Nanobody design against a RelE/ParE family toxin

The starting design is a 126-residue nanobody that sits against a helix and the adjoining loop of a type II toxin-antitoxin system RelE/ParE family toxin from Paratractidigestivibacter sp. All structures and binding outcomes here are computed, not measured.

Target: MVRLLARAYEDLLGLDAHHGRTGGAEPFPSDVVIDKLRLLEEFPLAGPLHHDRYLADRGYRKLLADKWLAIYRVEGNDVLVARVFHQRADYLKGLKGAFGE

Starting design: QVQLVESGGGPVEAGGSLRLSCAASGRTLSNYVFAWFRQAPGKEREFLSVLYWNSPAYSIADSVKGRFTMSRDPAKITVYLQMNGLKPEDTAVYYCAALDSSRLSSGGPVRDLLDWGQGTQVTVSS

Computed backbone of the complex, before any changes:
Amino acid sequence: MVRLLARAYEDLLGLDAHHGRTGGAEPFPSDVVIDKLRLLEEFPLAGPLHHDRYLADRGYRKLLADKWLAIYRVEGNDVLVARVFHQRADYLKGLKGAFGE
Amino acid sequence: QVQLVESGGGPVEAGGSLRLSCAASGRTLSNYVFAWFRQAPGKEREFLSVLYWNSPAYSIADSVKGRFTMSRDPAKITVYLQMNGLKPEDTAVYYCAALDSSRLSSGGPVRDLLDWGQGTQVTVSS
Repeated sequence: MVRLLARAYEDLLGLDAHHGRTGGAEPFPSDVVIDKLRLLEEFPLAGPLHHDRYLADRGYRKLLADKWLAIYRVEGNDVLVARVFHQRADYLKGLKGAFGE
Repeated sequence: QVQLVESGGGPVEAGGSLRLSCAASGRTLSNYVFAWFRQAPGKEREFLSVLYWNSPAYSIADSVKGRFTMSRDPAKITVYLQMNGLKPEDTAVYYCAALDSSRLSSGGPVRDLLDWGQGTQVTVSS
């Protein structure tokens, strides 16, 4: 089962709020990301392990949906989506702190 | 609607290697996901690996990690499964599958969106 954790949901709300101020007729970022995440229903491992060793060692994977990057991991039968960032965001230092302890 | 033709299967001795090919035809692959599965006699179909067409990175099932790798060649419109250190338990029909990820917005079951090849037999003798 694909589940959005609280912080990932907050990330999507922020992306959608920005889009609503600037995006015009384009689909909302949350729609684009959620549609792509459905791939993980059949292919939980579709996203490669994250390129950062610390995250990869903890099982984090990345899935690119348009210009947004979903960071997730598999636990048993669940796919847990932890965060969603713009693909060019410099998120690693802050993210490793949040996962570190 | 992509047509997939697997090849490269056949008999092989334990410890040997094979490279399976899955030639894709029919059209634009920019949003496609490709996967390898296998089905041994009397067992359910087993996931092996998956790759986005637009990315050289792939994911591999733990059961074959370290022995199998997946790749693609955009010039030949082909995905590959390189199988090393083959064991008799790897004996199966190997299937290539593809999904146009742009169809995920359709709302139907994702498994119904897959295109499948006819399969290629791999037989590993001891």

Numbering runs sequentially along each chain. The binder's Ala35, Phe37, Phe47, Val50 and Leu114 surround the target's Phe43, while CDR3 lies along the helix, where binder Arg111 forms a salt bridge with target Glu42. Each candidate is made from, and compared with, the current lead, initially this design.

What do S59A and L104D do? Binder Ser59 hydrogen-bonds to the target's Arg61 and the backbone of Leu45 and Gly47; Leu104 rests on target Asp35, Lys36, Arg38 and Leu39.

Prediction: The calculation disfavors the pair, and no reliable pose emerges. Losing the hydroxyl, putting a charge near Leu39, or both could be responsible.

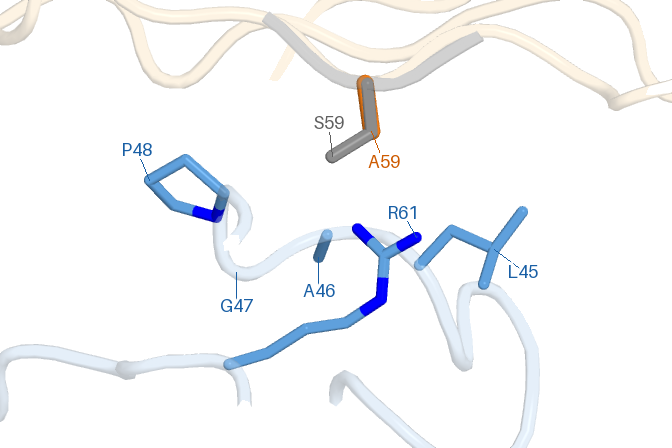
S59A overlaid near target Leu45, Gly47 and Arg61, with old side chains gray, new ones orange and target residues blue. In every panel, a dashed line is a polar contact in that particular model; the description keeps to bonds found in a majority of the models.

How do L99F and L114F fare? These binder leucines contact target Leu39 and Phe43, respectively.

Prediction: They are computed to be unfavorable. The binder's placement becomes uncertain, perhaps because the rings crowd the hydrophobic patch.

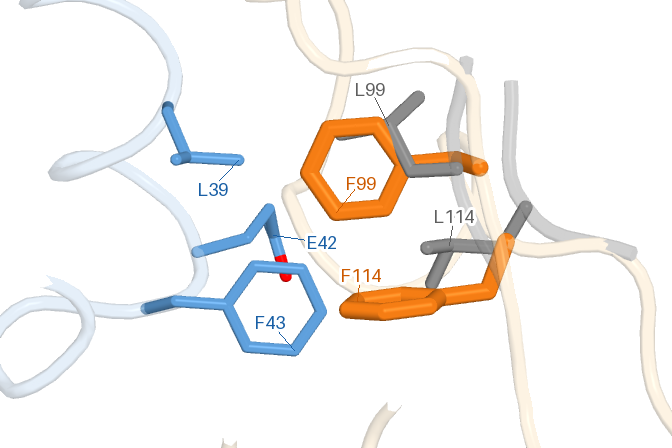
L99F and L114F overlaid near target Leu39, Glu42 and Phe43.

What about S59T and L104A, at the serine bonded to the target's loop and the leucine lying on its helix?

Prediction: Predicted affinity falls, with no dependable pose. Threonine keeps a hydroxyl but adds a branch, and alanine gives up hydrophobic surface; either might matter.

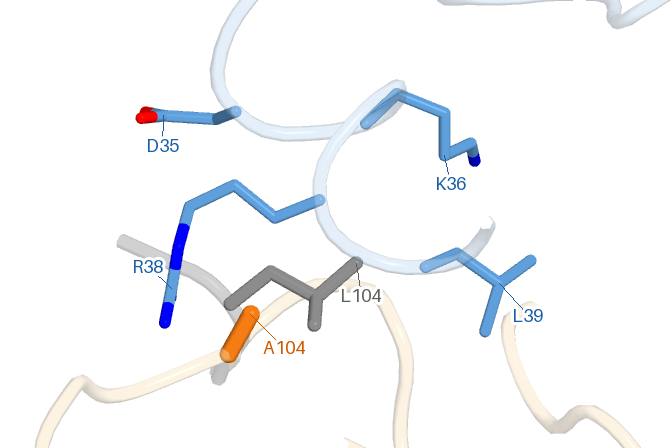
L104A overlaid near target Asp35, Lys36, Arg38 and Leu39.

What follows from Y52L and D112E? Binder Tyr52 lies against target Lys36, Leu39 and Leu63, while Asp112 makes no lasting contact.

Prediction: Predicted affinity rises sharply, and this candidate becomes the current lead. Leu52 only grazes target Leu39, Ala46 and Leu63, and Glu112 stays clear. Binder Ala57 and Leu99 lose their contacts with target Pro48 and Leu39. A smaller residue at 52 may ease seating, but the contacts do not explain the gain.

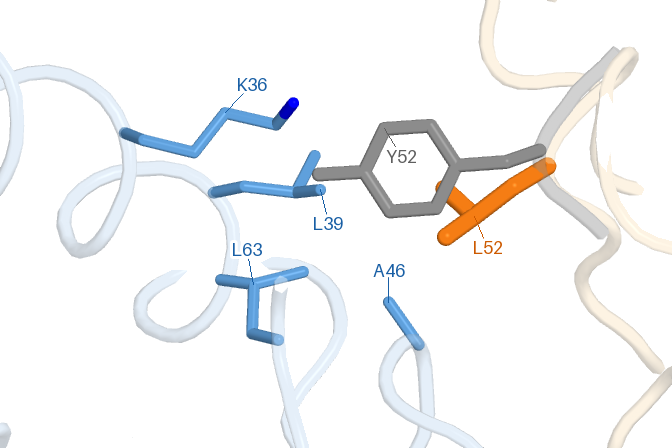
Y52L beside target Lys36, Leu39, Ala46 and Leu63.

What happens with S101N and G107S? Binder Ser101 now meets target Lys36, and Gly107 brushes Arg38.

Prediction: The pair is predicted to be harmful. Both contacts persist, leaving the cause unclear.

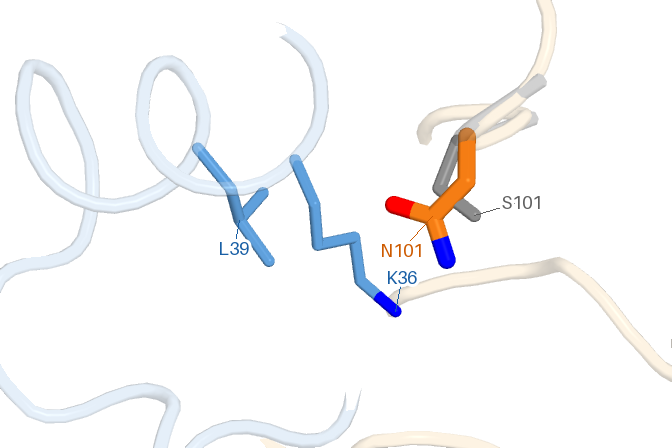
S101N beside target Lys36 and Leu39.

How does the binder take S106Y and L114F? Its Ser106 has no stable contact, and Leu114 sits on target Phe43.

Prediction: This candidate is strongly disfavored by the calculation. The binder adopts another pose, with Tyr106 skimming target Arg38 and Phe114 disengaged. Both candidates carrying Phe114 lose ground, suggesting that a ring fits poorly there.

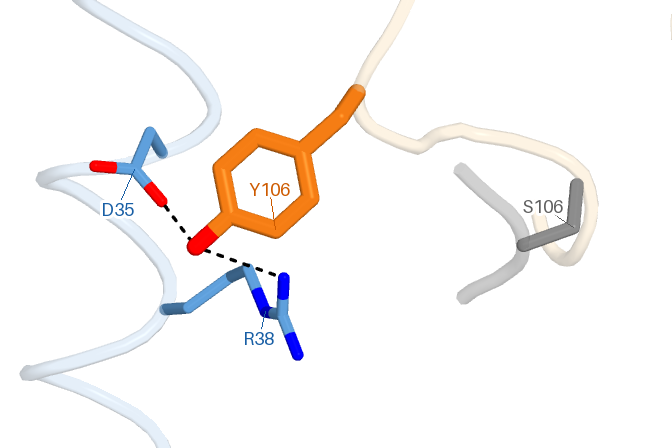
S106Y overlaid near target Asp35 and Arg38.

What comes of L52S and S101G? Binder Leu52 lightly touches target Leu39, Ala46 and Leu63, and Ser101 contacts Lys36.

Prediction: Predicted affinity falls steeply. Neither new residue keeps hold of the target. Serine may be too small and polar for those hydrophobic neighbors, and glycine may loosen CDR3.

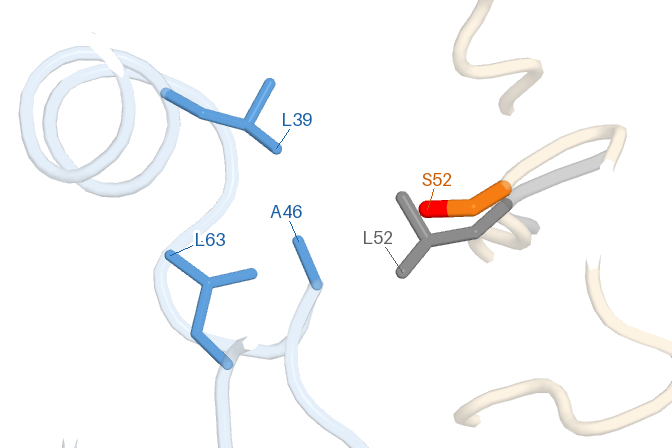
L52S beside target Leu39, Ala46 and Leu63.

What is the effect of Y58P and G108E? Binder Tyr58 has no regular contact, while Gly108 hydrogen-bonds through its backbone to target Arg38.

Prediction: The replacements are predicted to be harmless but no improvement, so neither is kept. Pro58 remains disengaged, and Glu108 retains the bond, probably because it needs no particular side chain.

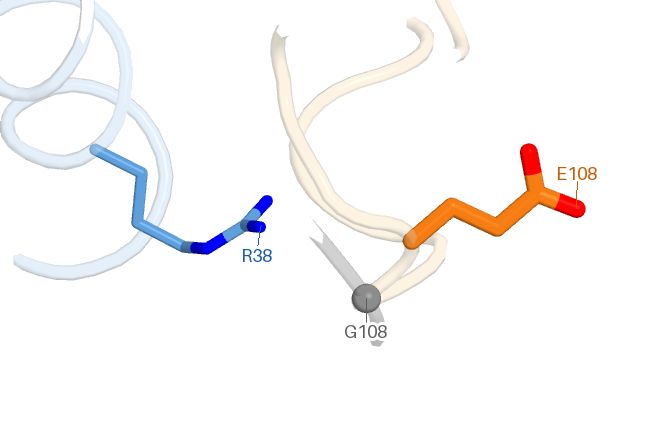
G108E beside target Arg38.

Where do S105Y and V110R take the design? Binder Ser105 grazes target Asp35, and Val110 nestles against Arg38, Glu41 and Glu42.

Prediction: The combination is computed to be highly unfavorable and yields no trustworthy pose. Despite the nearby glutamates, arginine may be too long or repelled by Arg38; the tyrosine's bulk could also contribute.

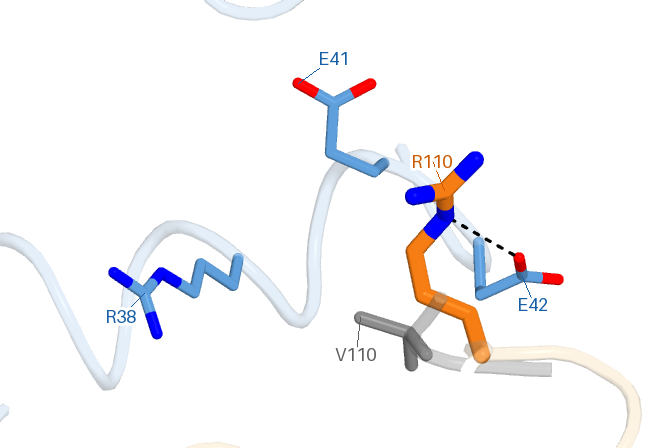
V110R beside target Arg38, Glu41 and Glu42.

What about L52F and V110L, at the leucine near target Leu39, Ala46 and Leu63 and the valine against Arg38, Glu41 and Glu42?

Prediction: Predicted affinity falls a long way, and the pose is unresolved. Both replacements are hydrophobic but larger, so space may be tight at one or both sites.

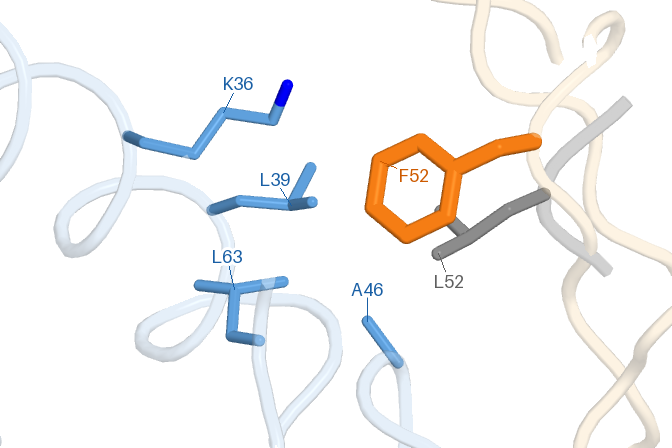
L52F beside target Lys36, Leu39, Ala46 and Leu63.

How do S105D and G108A fare? Binder Ser105 brushes target Asp35, and the Gly108 backbone bonds to Arg38.

Prediction: The calculation is indifferent, and the current lead stays. Both contacts survive. Asp105 may touch Asp35 too lightly for the like charges to matter.

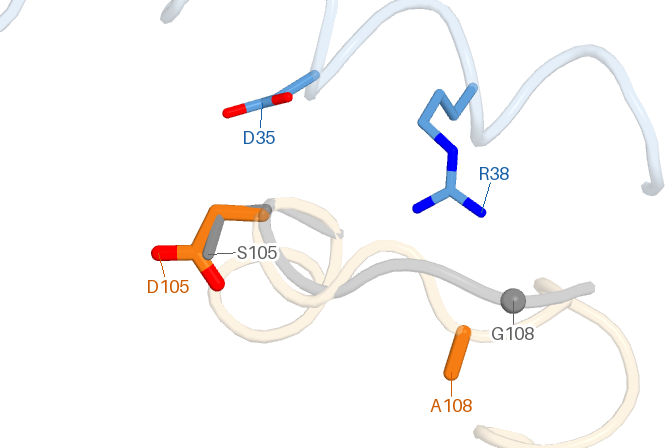
G108A and S105D beside target Asp35 and Arg38.

What do A35F and S101D do? Binder Ala35 contacts target Phe43, and Ser101 contacts Lys36.

Prediction: Predicted affinity holds about level, and the pair is not adopted. The pose differs, however: Phe35 lies on target Tyr9 and Leu13, with Asp101 just reaching Arg3 and Tyr9. This result therefore does not show that the original site accepts either replacement.

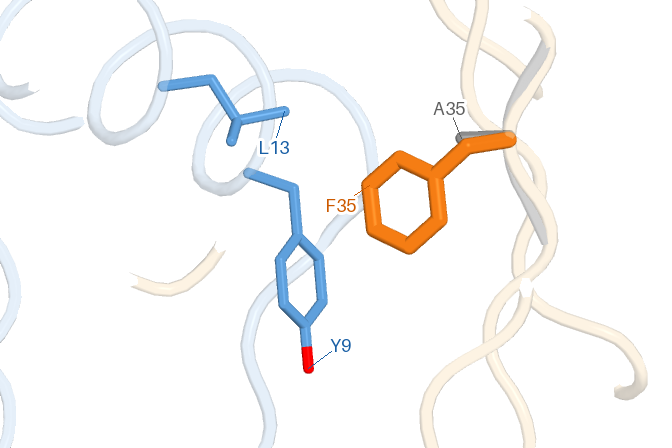
A35F overlaid near target Tyr9 and Leu13.

What happens with L104D and R111H? Binder Leu104 covers the target helix from Asp35 to Leu39, and Arg111 pairs with Glu42.

Prediction: They are predicted to be very harmful, with no convincing pose. Aspartate gives up hydrophobic packing, and the shorter, mostly neutral histidine is unlikely to preserve the salt bridge.

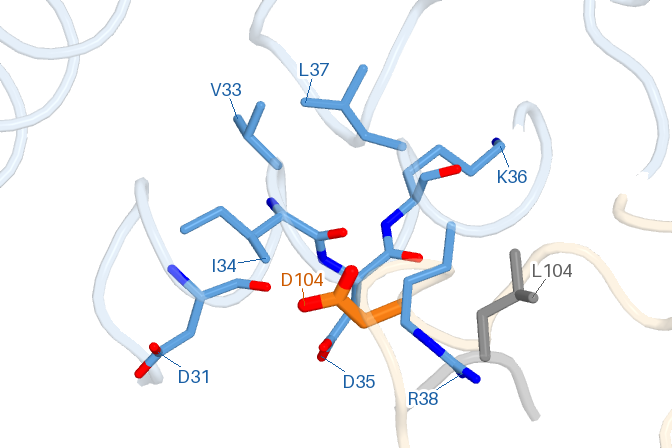
L104D overlaid near the target stretch from Asp31 to Arg38.

What comes of S105D and L113F? Binder Ser105 and Leu113 lightly touch target Asp35 and Arg38, respectively.

Prediction: The calculation heavily disfavors them. Asp105 still grazes Asp35, but Phe113 disengages, the pose shifts, and binder Ser101 and Leu104 lose target Lys36. Since S105D was tolerated alongside G108A, L113F is the likelier cause.

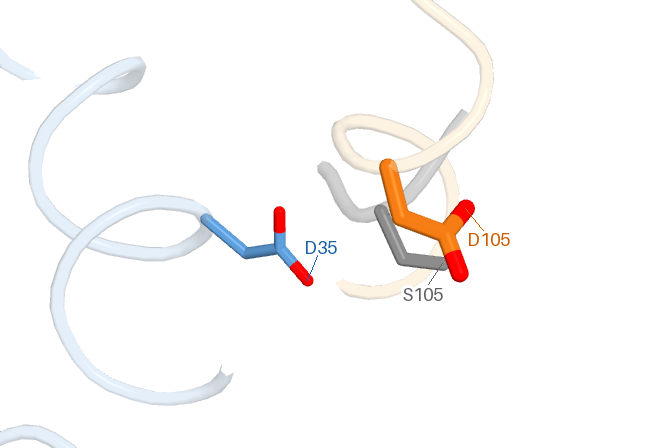
S105D beside target Asp35.

How do S101Q and R111H affect the design? Binder Ser101 meets target Lys36, and Arg111 makes the salt bridge to Glu42.

Prediction: Predicted affinity falls. In a different pose, Gln101 hydrogen-bonds to target Tyr9 and the Leu4 backbone, while His111 bonds to Asp16 and leans on Phe28. These contacts apparently fail to make up for the original ones.

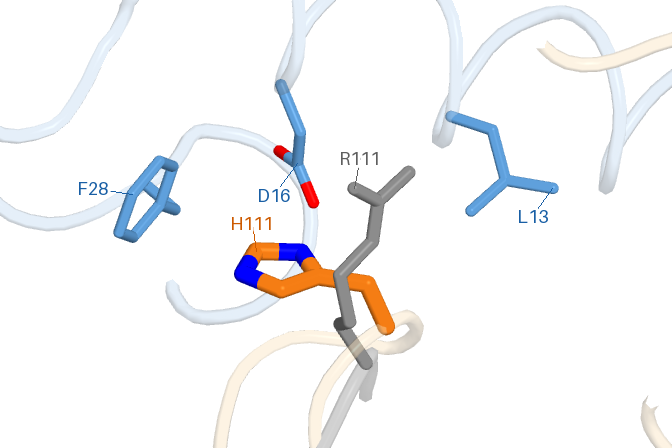
R111H overlaid near target Leu13, Asp16 and Phe28.

What follows from G107Y and L114I? Binder Gly107 skims target Arg38, and Leu114 rests on Phe43.

Prediction: The pair is predicted to be helpful and becomes the current lead. Tyr107 makes no lasting contact, while Ile114 reaches both target Glu42 and Phe43. Binder Leu99 gains Phe43, and Phe47 moves from Phe43 to Leu45. Isoleucine's branching may improve this packing, though neither replacement is tested alone.

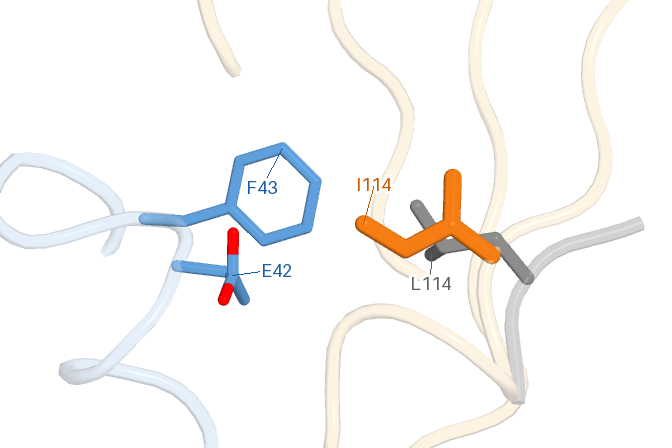
L114I beside target Glu42 and Phe43.

The best design overall carries Y52L, G107Y, D112E and L114I. It has a confidently modelled interface and far higher predicted affinity than the start.

Final design: QVQLVESGGGPVEAGGSLRLSCAASGRTLSNYVFAWFRQAPGKEREFLSVLLWNSPAYSIADSVKGRFTMSRDPAKITVYLQMNGLKPEDTAVYYCAALDSSRLSSYGPVRELIDWGQGTQVTVSS

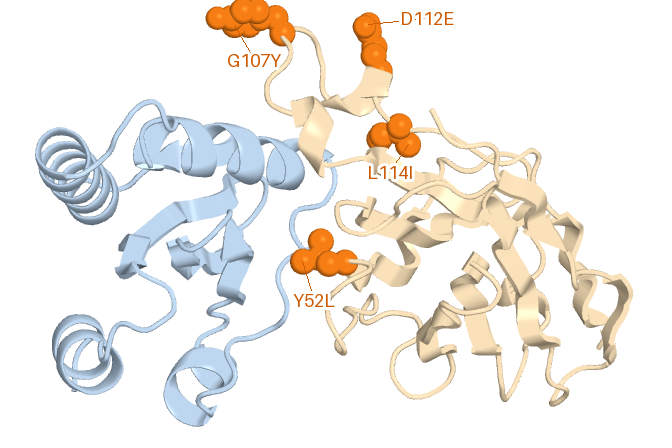
The final complex, with the target pale blue, the binder pale orange and the changed side chains as orange spheres.

What does this target want from a binder? The predictions favor hydrophobic cover for its Leu39, Phe43, Leu45 and Ala46, supplied by binder Val33, Ala35, Phe37, Phe47, Val50, Leu99 and Leu104, with medium-sized aliphatic side chains at 52 and 114. They also favor keeping binder Ser59 to bond with target Arg61 and the Leu45 backbone, a small Ser101 by Lys36, and a compact Val110 beside the Arg111 salt bridge to Glu42. Target Arg38 is held by the binder's backbone at 104, 106 and 108, and position 108 tolerates alanine or glutamate.

With the caution that every replacement comes paired with another, the predictions argue against aromatic rings at binder positions 52, 99, 113 and 114, serine at 52, a small or acidic residue at 104, a larger one at 110, and giving up Arg111.